Biochemist: The target is a DNA-binding phage protein from Pseudomonadota, possibly just one domain of it: MALTRDFKETVKARAERDPEFRVALLEEALDAFLNADLNTGKVLLRDYVNATVGFEQLGAQLQKSPKSLMRMLGERGNPRADNLFAVVAHLKAHEGVSFSVRRSGRP

The starting design is an 87-residue minibinder: RREKIEKFLEKIVKKNPAKYKALYILFRMLESEEEIKEFLKHLAAFWGVNDGDLDEPDFQELKRLGEEYGVDAEKEAKQYAEDADNQ

Modelled complex:
Amino acid sequence: MALTRDFKETVKARAERDPEFRVALLEEALDAFLNADLNTGKVLLRDYVNATVGFEQLGAQLQKSPKSLMRMLGERGNPRADNLFAVVAHLKAHEGVSFSVRRSGRP
Amino acid sequence: RREKIEKFLEKIVKKNPAKYKALYILFRMLESEEEIKEFLKHLAAFWGVNDGDLDEPDFQELKRLGEEYGVDAEKEAKQYAEDADNQ
């Protein structure tokens, strides 16, 4: 599916030590959502969460069960918009960054 | 050498972003040839069982790119496929 053997650990290890990589995961997840690619966005968010707070701590912080969050971001999850953006807003705040939208590809 | 790998990754990410986007992001942040060599080993291993959306010409390109870094992509893919069959 996504990463196998030690690739999950490779992505996680880099994200643990490299804030720019972590922010890039969040940026690309948002870009995927804006392109209606929910699956890619969910994968990137899962990678971020696994490398940072983990689902147990995320659940405590959002007052949601870890199982519900894992299912929401899982392969078959179709999260409600309020739940998805609550996760995104929390992770953005965790990194201390702001994202702004600008148009590209204009003639 | 590095630019060729980046263009290759851009191509395969376009085919399956969910599978390859994190790897592309990771590659862009690698700094040493040792890191790139390990990345190519893992990519070849990953490819060995995920051949549905990607074709043989793409694997041959990965093999050529790996050779420049001393990576035997075919060996890595075969070892990974054996591990997956035990699952």
């Amino acid at each position: 599916m996504a990463l196998t053997r030690d690739f999950k650990e490779t992505v996680k290890a880099r994200a643990e030590r490299d804030p720019e990589f972590r922010v890039a995961l969040l940026e690309e997840a948002l870009d995927a959502f804006l392109n209606a690619d929910l699956n890619t966005g969910k994968v990137l968010l899962r990678d971020y969460v696994n490398a940072t707070v983990g689902f147990e701590q995320l659940g405590a912080q959002l007052q949601k069960s870890p199982k519900s969050l894992m299912r929401m971001l899982g392969e078959r999850g179709n999260p409600r918009a309020d739940n998805l953006f609550a996760v995104v807003a929390h992770l953005k705040a965790h990194e201390g960054v702001s994202f702004s939208v600008r148009r590209s590809g204009r003639p | 050498r590095r630019e060729k790998i980046e263009k290759f990754l851009e191509k395969i990410v376009k085919k399956n972003p969910a599978k390859y986007k994190a790897l592309y992001i990771l590659f862009r942040m690698l700094e040493s040839e040792e890191e790139i060599k390990e990345f190519l080993k893992h990519l070849a291993a990953f490819w060995g069982v995920n051949d549905g959306d990607l074709d043989e010409p793409d694997f041959q390109e990965l093999k050529r790119l790996g050779e420049e870094y001393g990576v035997d992509a075919e060996k890595e893919a075969k070892q990974y496929a054996e591990d997956a069959d035990n699952q």

Where do they meet?

Structural biologist: Mostly along the binder's second and third helices. They cover a hydrophobic target surface that includes Leu3, Phe7, Phe21 and Leu44, bordered by charged Arg14 and Glu28. All structures and binding changes here are computed, with nothing measured at the bench. Each variant edits the best binder so far, which we call the reference.

Biochemist: If we make A22W and E35D, do we lose affinity?

Structural biologist: Yes, predicted affinity falls sharply. Binder Ala22 grazed target Phe21, Leu44 and Asp47, while binder Glu35 lay at the edge of target Arg14 and Arg17. The variant cannot be placed reliably. Tryptophan may be too bulky for alanine's space, though the shortened acid could also contribute.

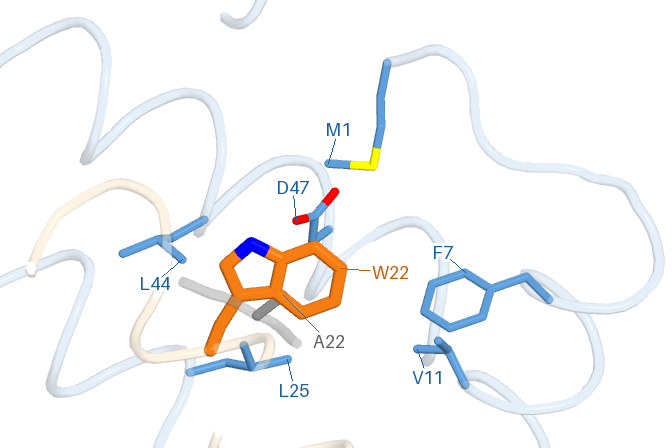
A22W near target Leu44 and Asp47, with the old side chain gray, the new one orange and target residues blue. The close-ups each come from a single predicted structure, whose polar contacts are dashed; the text goes by what most predictions agree on, which may be fewer bonds.

Biochemist: Is the A18E, M29K variant a stronger binder than the reference?

Structural biologist: Yes, it is predicted to be stronger, and becomes the reference. Binder Lys29 keeps methionine's backbone hydrogen bond to target Arg14, lies against Phe21 and Ala24, and adds a salt bridge to Glu28. Lysine plausibly suits this spot because it pairs a greasy stem with a charged tip. The pose also shifts: binder residue 18 moves its backbone hydrogen bond from target Thr40 to Asn39, binder Lys21 trades target Glu28 for Asp37, and binder Ala22 settles against target Val43 and Leu44. Neither edit can take sole credit.

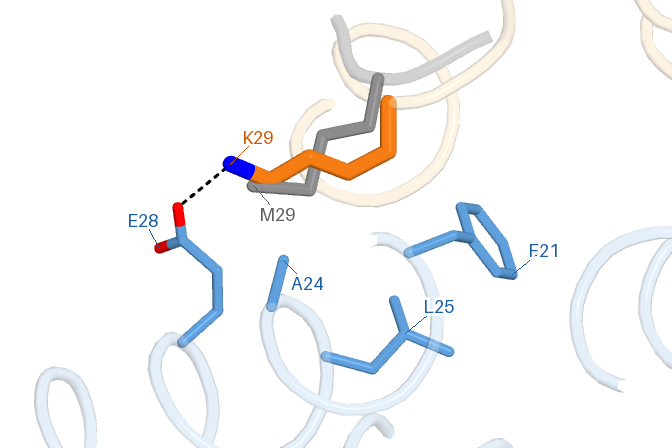
M29K beside target Phe21, Ala24 and Glu28, with the old binder laid onto the new pose.

Biochemist: How's binding affected by K21N, K29D, E38M and F39I?

Structural biologist: Very negatively in the prediction, which yields no dependable complex. Binder Lys21 and Lys29 had paired with target Asp37 and Glu28, binder Glu38 with Thr10, and binder Phe39 had touched target Phe7. Removing both positive charges and putting an acid near target Glu28 is a likely cause.

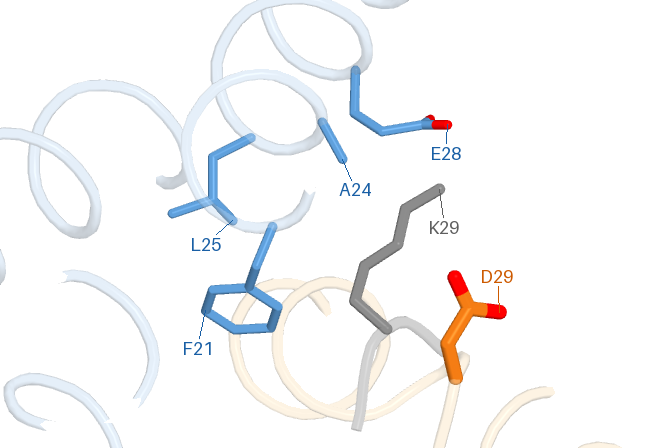
K29D with target Phe21, Ala24 and Glu28.

Biochemist: Are S32T, F46H and D83E harmful or helpful to the complex?

Structural biologist: Helpful, as modelled, so all three carry forward. Binder His46 rests against target Met1 as phenylalanine did, Thr32 in a binder loop now brushes target Arg17, and binder Glu83 has no lasting partner. These small differences don't explain the gain.

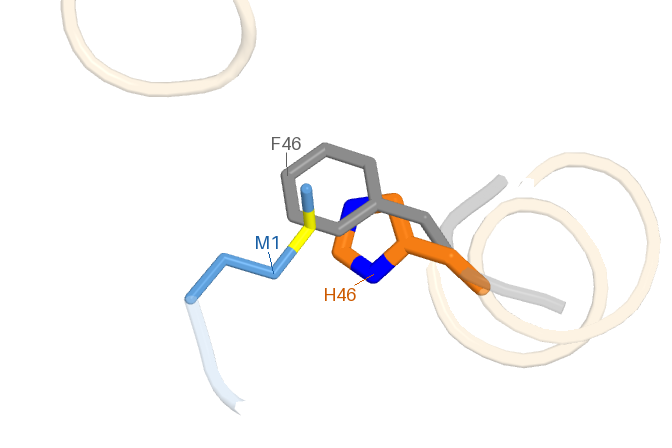
F46H next to target Met1.

Biochemist: If we make D53E, Q79K and A84L, does affinity drop?

Structural biologist: No, predicted affinity rises, and this is the new reference. Position 53 is in a binder loop and the others are in its fifth helix. None holds a contact with the target before or after, so the interface offers no explanation.

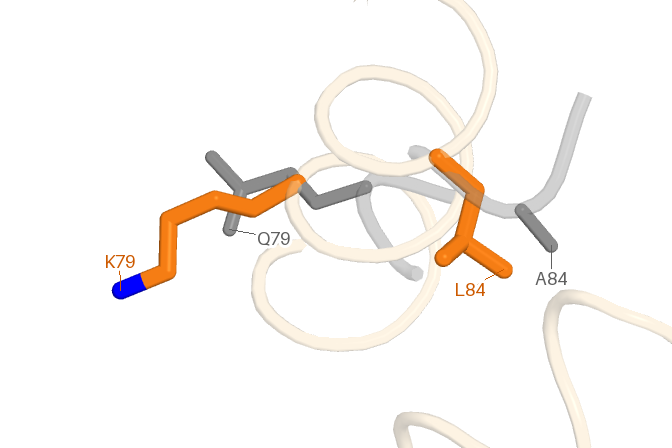
Q79K and A84L, with no target residue close enough to draw.

Biochemist: Does the K19Q, A73I variant bind more strongly than the reference?

Structural biologist: No, it is predicted to be weaker, and we drop it. Binder residue 19 only skims target Met1 either way, and 73 stays off the interface. Binder Glu38 and His42 gain contacts with target Phe7 and Met1, respectively, but binder His46 loses a hydrogen bond to the backbone of target Ala2, which may matter more.

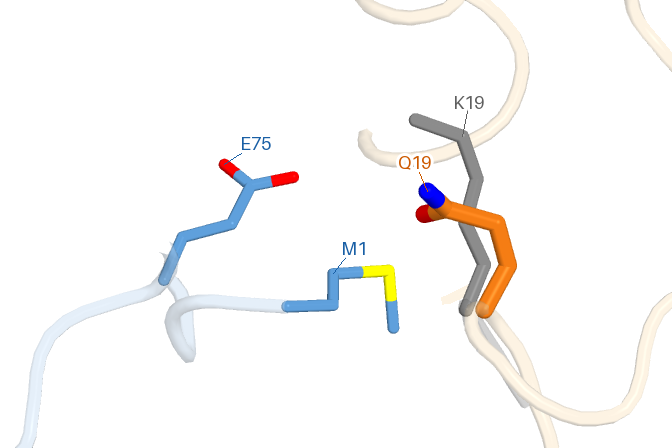
K19Q with target Met1 and Glu75.

Biochemist: What happens to binding with K19Q, P57E, F59R and L65I?

Structural biologist: It improves in the model, and all four stay. Binder Gln19 again skims target Met1, and the other edits, in the fourth helix, don't engage the target. Elsewhere, binder Lys79 forms a salt bridge with target Asp6, binder Glu83 hydrogen-bonds to the backbone of target Arg5, and binder His42 reaches target Met1. The benefit may thus be indirect. K19Q has now accompanied both a loss and a gain, so its companions probably decide the result.

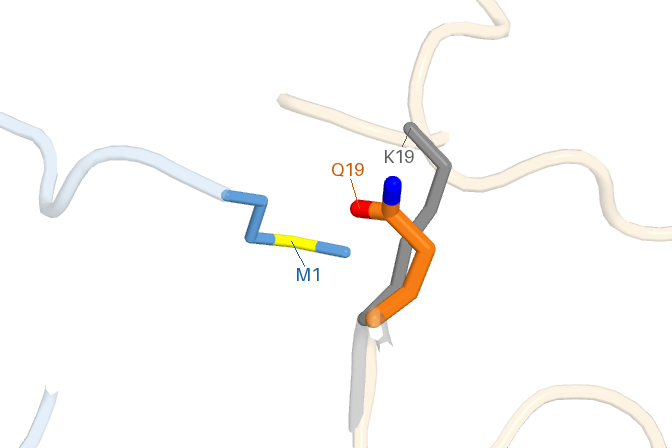
K19Q beside target Met1.

Biochemist: Do H46F and W47H harm or help the complex?

Structural biologist: They help, by prediction, and the reference takes both. The restored binder Phe46 still touches target Met1, giving up histidine's hydrogen bond to Ala2. Binder His47 lightly meets Met1, which tryptophan did not. Binder Gln19 closes on that methionine too, and binder His42 moves its hydrogen bond from the backbone of target Ala2 to Thr4. A snugger fit around the target's N-terminus may be the reason.

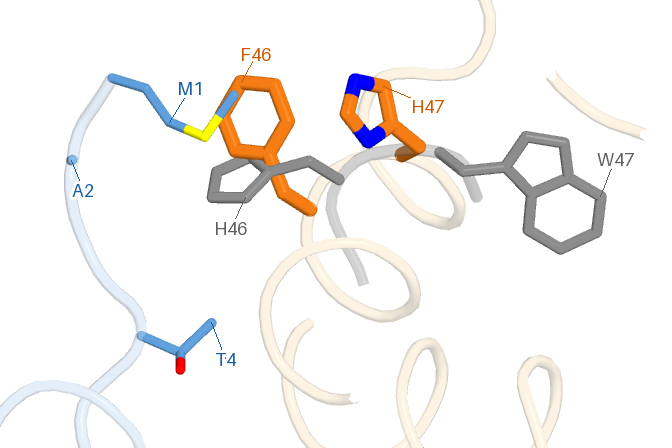
H46F and W47H with target Met1, Ala2 and Thr4.

Biochemist: If we make K29D and L30Q, do we give up affinity?

Structural biologist: Yes, the predicted loss is large, with no trustworthy binding geometry left. Binder Lys29 had paired with target Glu28, and binder Leu30 had covered target Phe7. Aspartate would likely repel the former, while polar glutamine is a poorer cover for the latter. Both variants containing K29D fare badly, though neither isolates it.

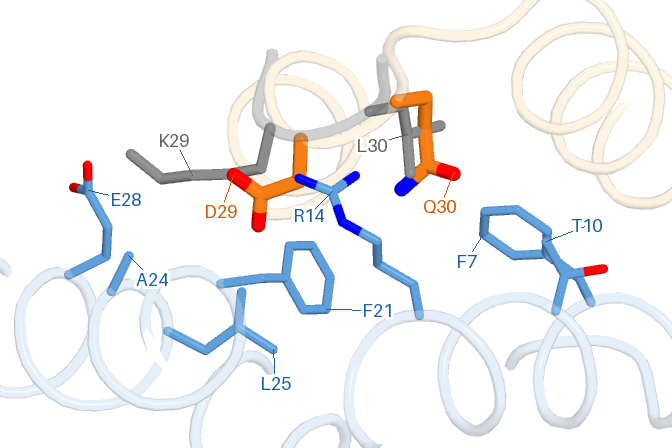
K29D and L30Q near target Phe7, Phe21 and Glu28, with the variant laid onto the earlier pose.

Biochemist: Is the A22P, I25M, E31I, E83K variant stronger than the reference?

Structural biologist: No, it is computed to be much weaker. Binder Pro22 loses alanine's contact with target Leu44 and may distort the second helix. Binder Met25 keeps Leu44 but leaves target Glu28. Binder Ile31 still touches target Arg14 without the salt bridge, and binder Lys83 lets go of target Arg5, perhaps through charge repulsion. The bridge from binder Lys79 to target Asp6 also disappears.

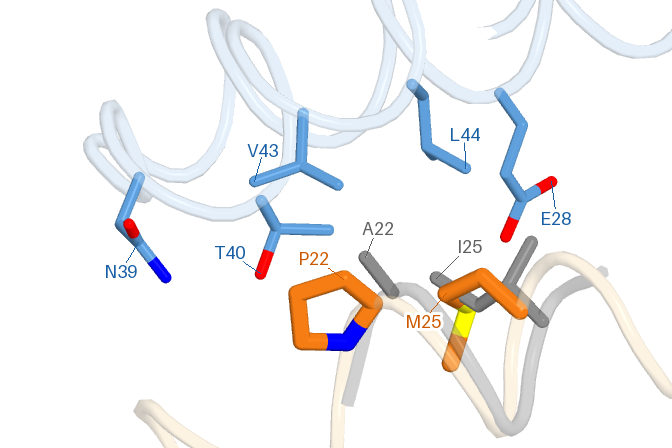
A22P and I25M facing target Glu28, Thr40, Val43 and Leu44.

Biochemist: How does binding respond to E18K, E38D and H47S?

Structural biologist: Negatively, in the model. Binder Lys18 retains the backbone hydrogen bond to target Asn39, and binder Asp38 adds a hydrogen bond to target Thr10 and contact with Phe7. However, binder Ser47, Tyr20 and Leu23 are now out of touch with target Met1, binder Leu26 swaps target Val11 for Leu3, and binder Asp51 nears the like-charged target Glu75. Those costs seem to outweigh the additions.

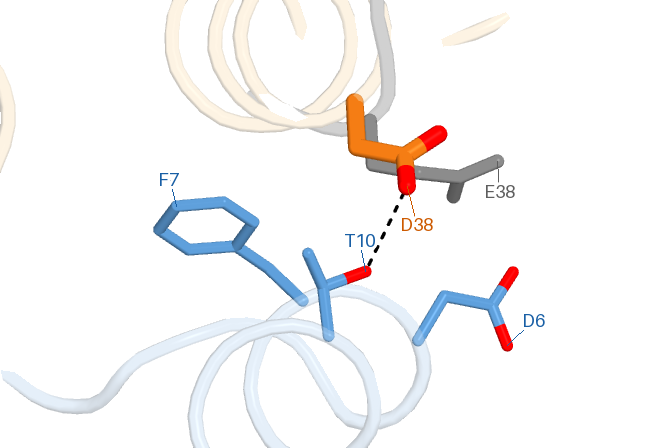
E38D with target Asp6, Phe7 and Thr10.

Biochemist: Are K29R, L43A and K79P helpful or harmful to the complex?

Structural biologist: Very harmful, as predicted. Binder Arg29 preserves most of lysine's contacts, including the salt bridge to target Glu28. Binder Ala43 loses leucine's faint contact with target Met1, and binder Pro79 abandons the bridge to target Asp6, which now has binder Glu38 nearby. I suspect that lost pairing and a proline in the fifth helix, but arginine isn't cleared.

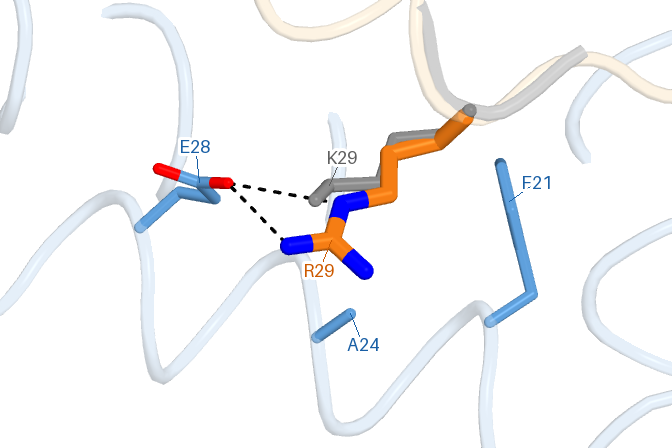
K29R beside target Phe21, Ala24 and Glu28.

Biochemist: If we make I25Y, E31Q and E38R, is affinity lost?

Structural biologist: Yes, modelled affinity falls. Binder Tyr25 keeps target Leu44 but exchanges Glu28 for Thr40. Binder Gln31 replaces the salt bridge to target Arg14 with a hydrogen bond, and binder Arg38 touches target Thr10 as glutamate did. Both of those edits make the binder more positive near the target's arginines, which may be unfavorable.

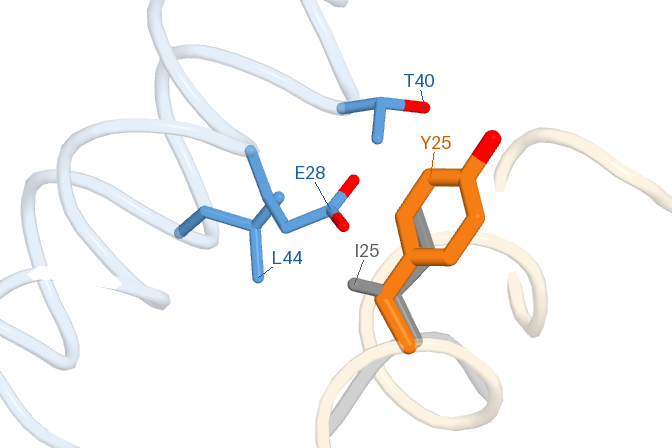
I25Y with target Glu28, Thr40 and Leu44.

Biochemist: Does the E18K, E35A, K79Q variant bind more tightly than the reference?

Structural biologist: No, it is predicted to be far weaker, and its placement is unresolved. Binder Glu35 had bridged target Arg14 and Arg17, and binder Lys79 had paired with target Asp6. Neutral replacements cannot make those salt bridges. E18K kept its backbone bond to target Asn39 earlier, so the lost charge pairs are the likelier cause.

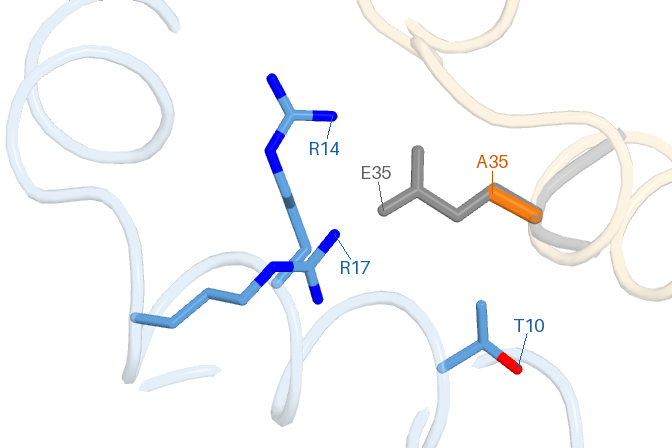
E35A near target Thr10, Arg14 and Arg17, with the variant laid onto the earlier pose.

Biochemist: How's binding affected by A22I, L23F and H42L?

Structural biologist: The predicted effect is strongly negative. Binder Ile22 gains target Met1 but loses Leu44, while binder Phe23 touches Met1 as leucine did. Binder Leu42 stays against target Leu3, Thr4 and Phe7, but loses Met1 and histidine's hydrogen bond to the Thr4 backbone. Binder Glu18 also releases target Asn39, and binder Gln19 and Tyr20 leave Met1, suggesting that extra bulk displaces the second helix.

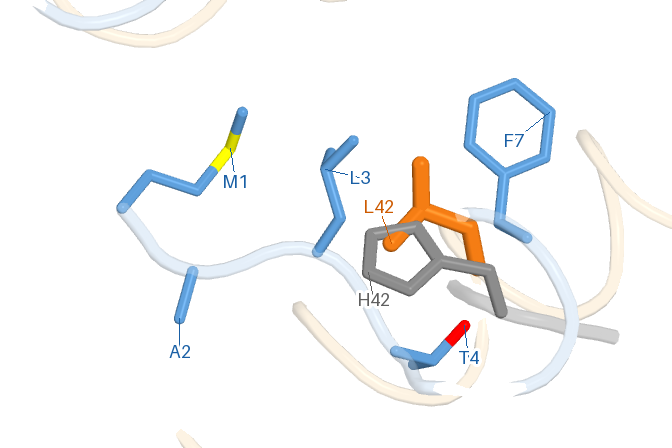
H42L with target Met1, Leu3, Thr4 and Phe7.

Biochemist: Do E18Q, K21S and L26W help or harm the complex?

Structural biologist: They harm it greatly in the prediction, leaving no credible arrangement. Binder Leu26 had nestled among target Phe7, Val11 and Phe21, where tryptophan may not fit. Serine cannot replace binder Lys21's salt bridge to target Asp37. Binder residue 18 had bonded to target Asn39 through the backbone, so that edit looks less suspect.

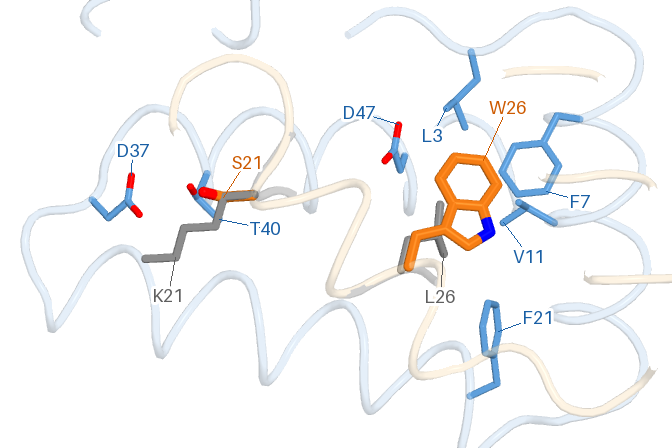
L26W and K21S near target Phe7, Val11, Phe21 and Asp37, with the variant laid onto the earlier pose.

Biochemist: Which design comes out best overall?

Structural biologist: The reference established by H46F and W47H. It has a confidently modelled interface and is predicted to bind far better than the start.

Its sequence is: RREKIEKFLEKIVKKNPEQYKALYILFRKLETEEEIKEFLKHLAAFHGVNDGELDEEDRQELKRIGEEYGVDAEKEAKKYAEELDNQ

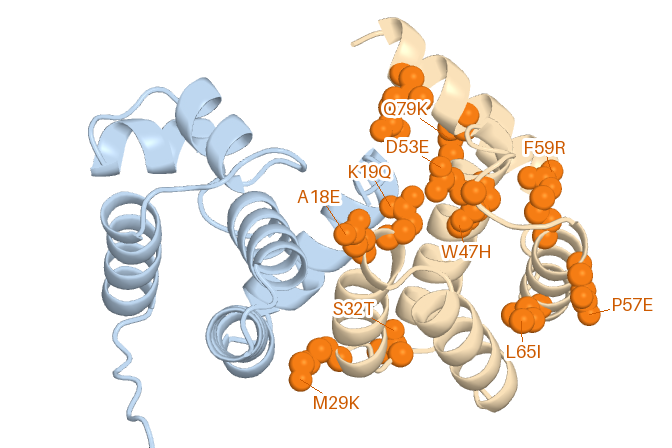
The whole final complex, with the target pale blue, the binder pale orange and side chains that differ from the start as orange spheres.

Biochemist: So what does this target want from a binder?

Structural biologist: The predictions favor a compact hydrophobic center ringed by complementary charges, although the grouped edits leave each position's role an inference. On the binder, the center takes a small Ala22 and aliphatic Ile25 against target Leu44, with Leu26, Leu30 and Phe39 around target Phe7. Binder Tyr20, Leu23 and Phe46 gather around target Met1, while binder His42 supplies both a ring and a hydrogen bond to the target's N-terminal backbone.

Around the rim, they favor binder lysines at 21, 29 and 79, facing target Asp37, Glu28 and Asp6. Binder glutamates suit 31 and 35, facing the target's Arg14 and Arg17 patch, and 83, beside target Arg5. The predictions argue against bulk at binder positions 22 and 26, proline at 22 or 79, an acid at 29, and giving up those salt bridges.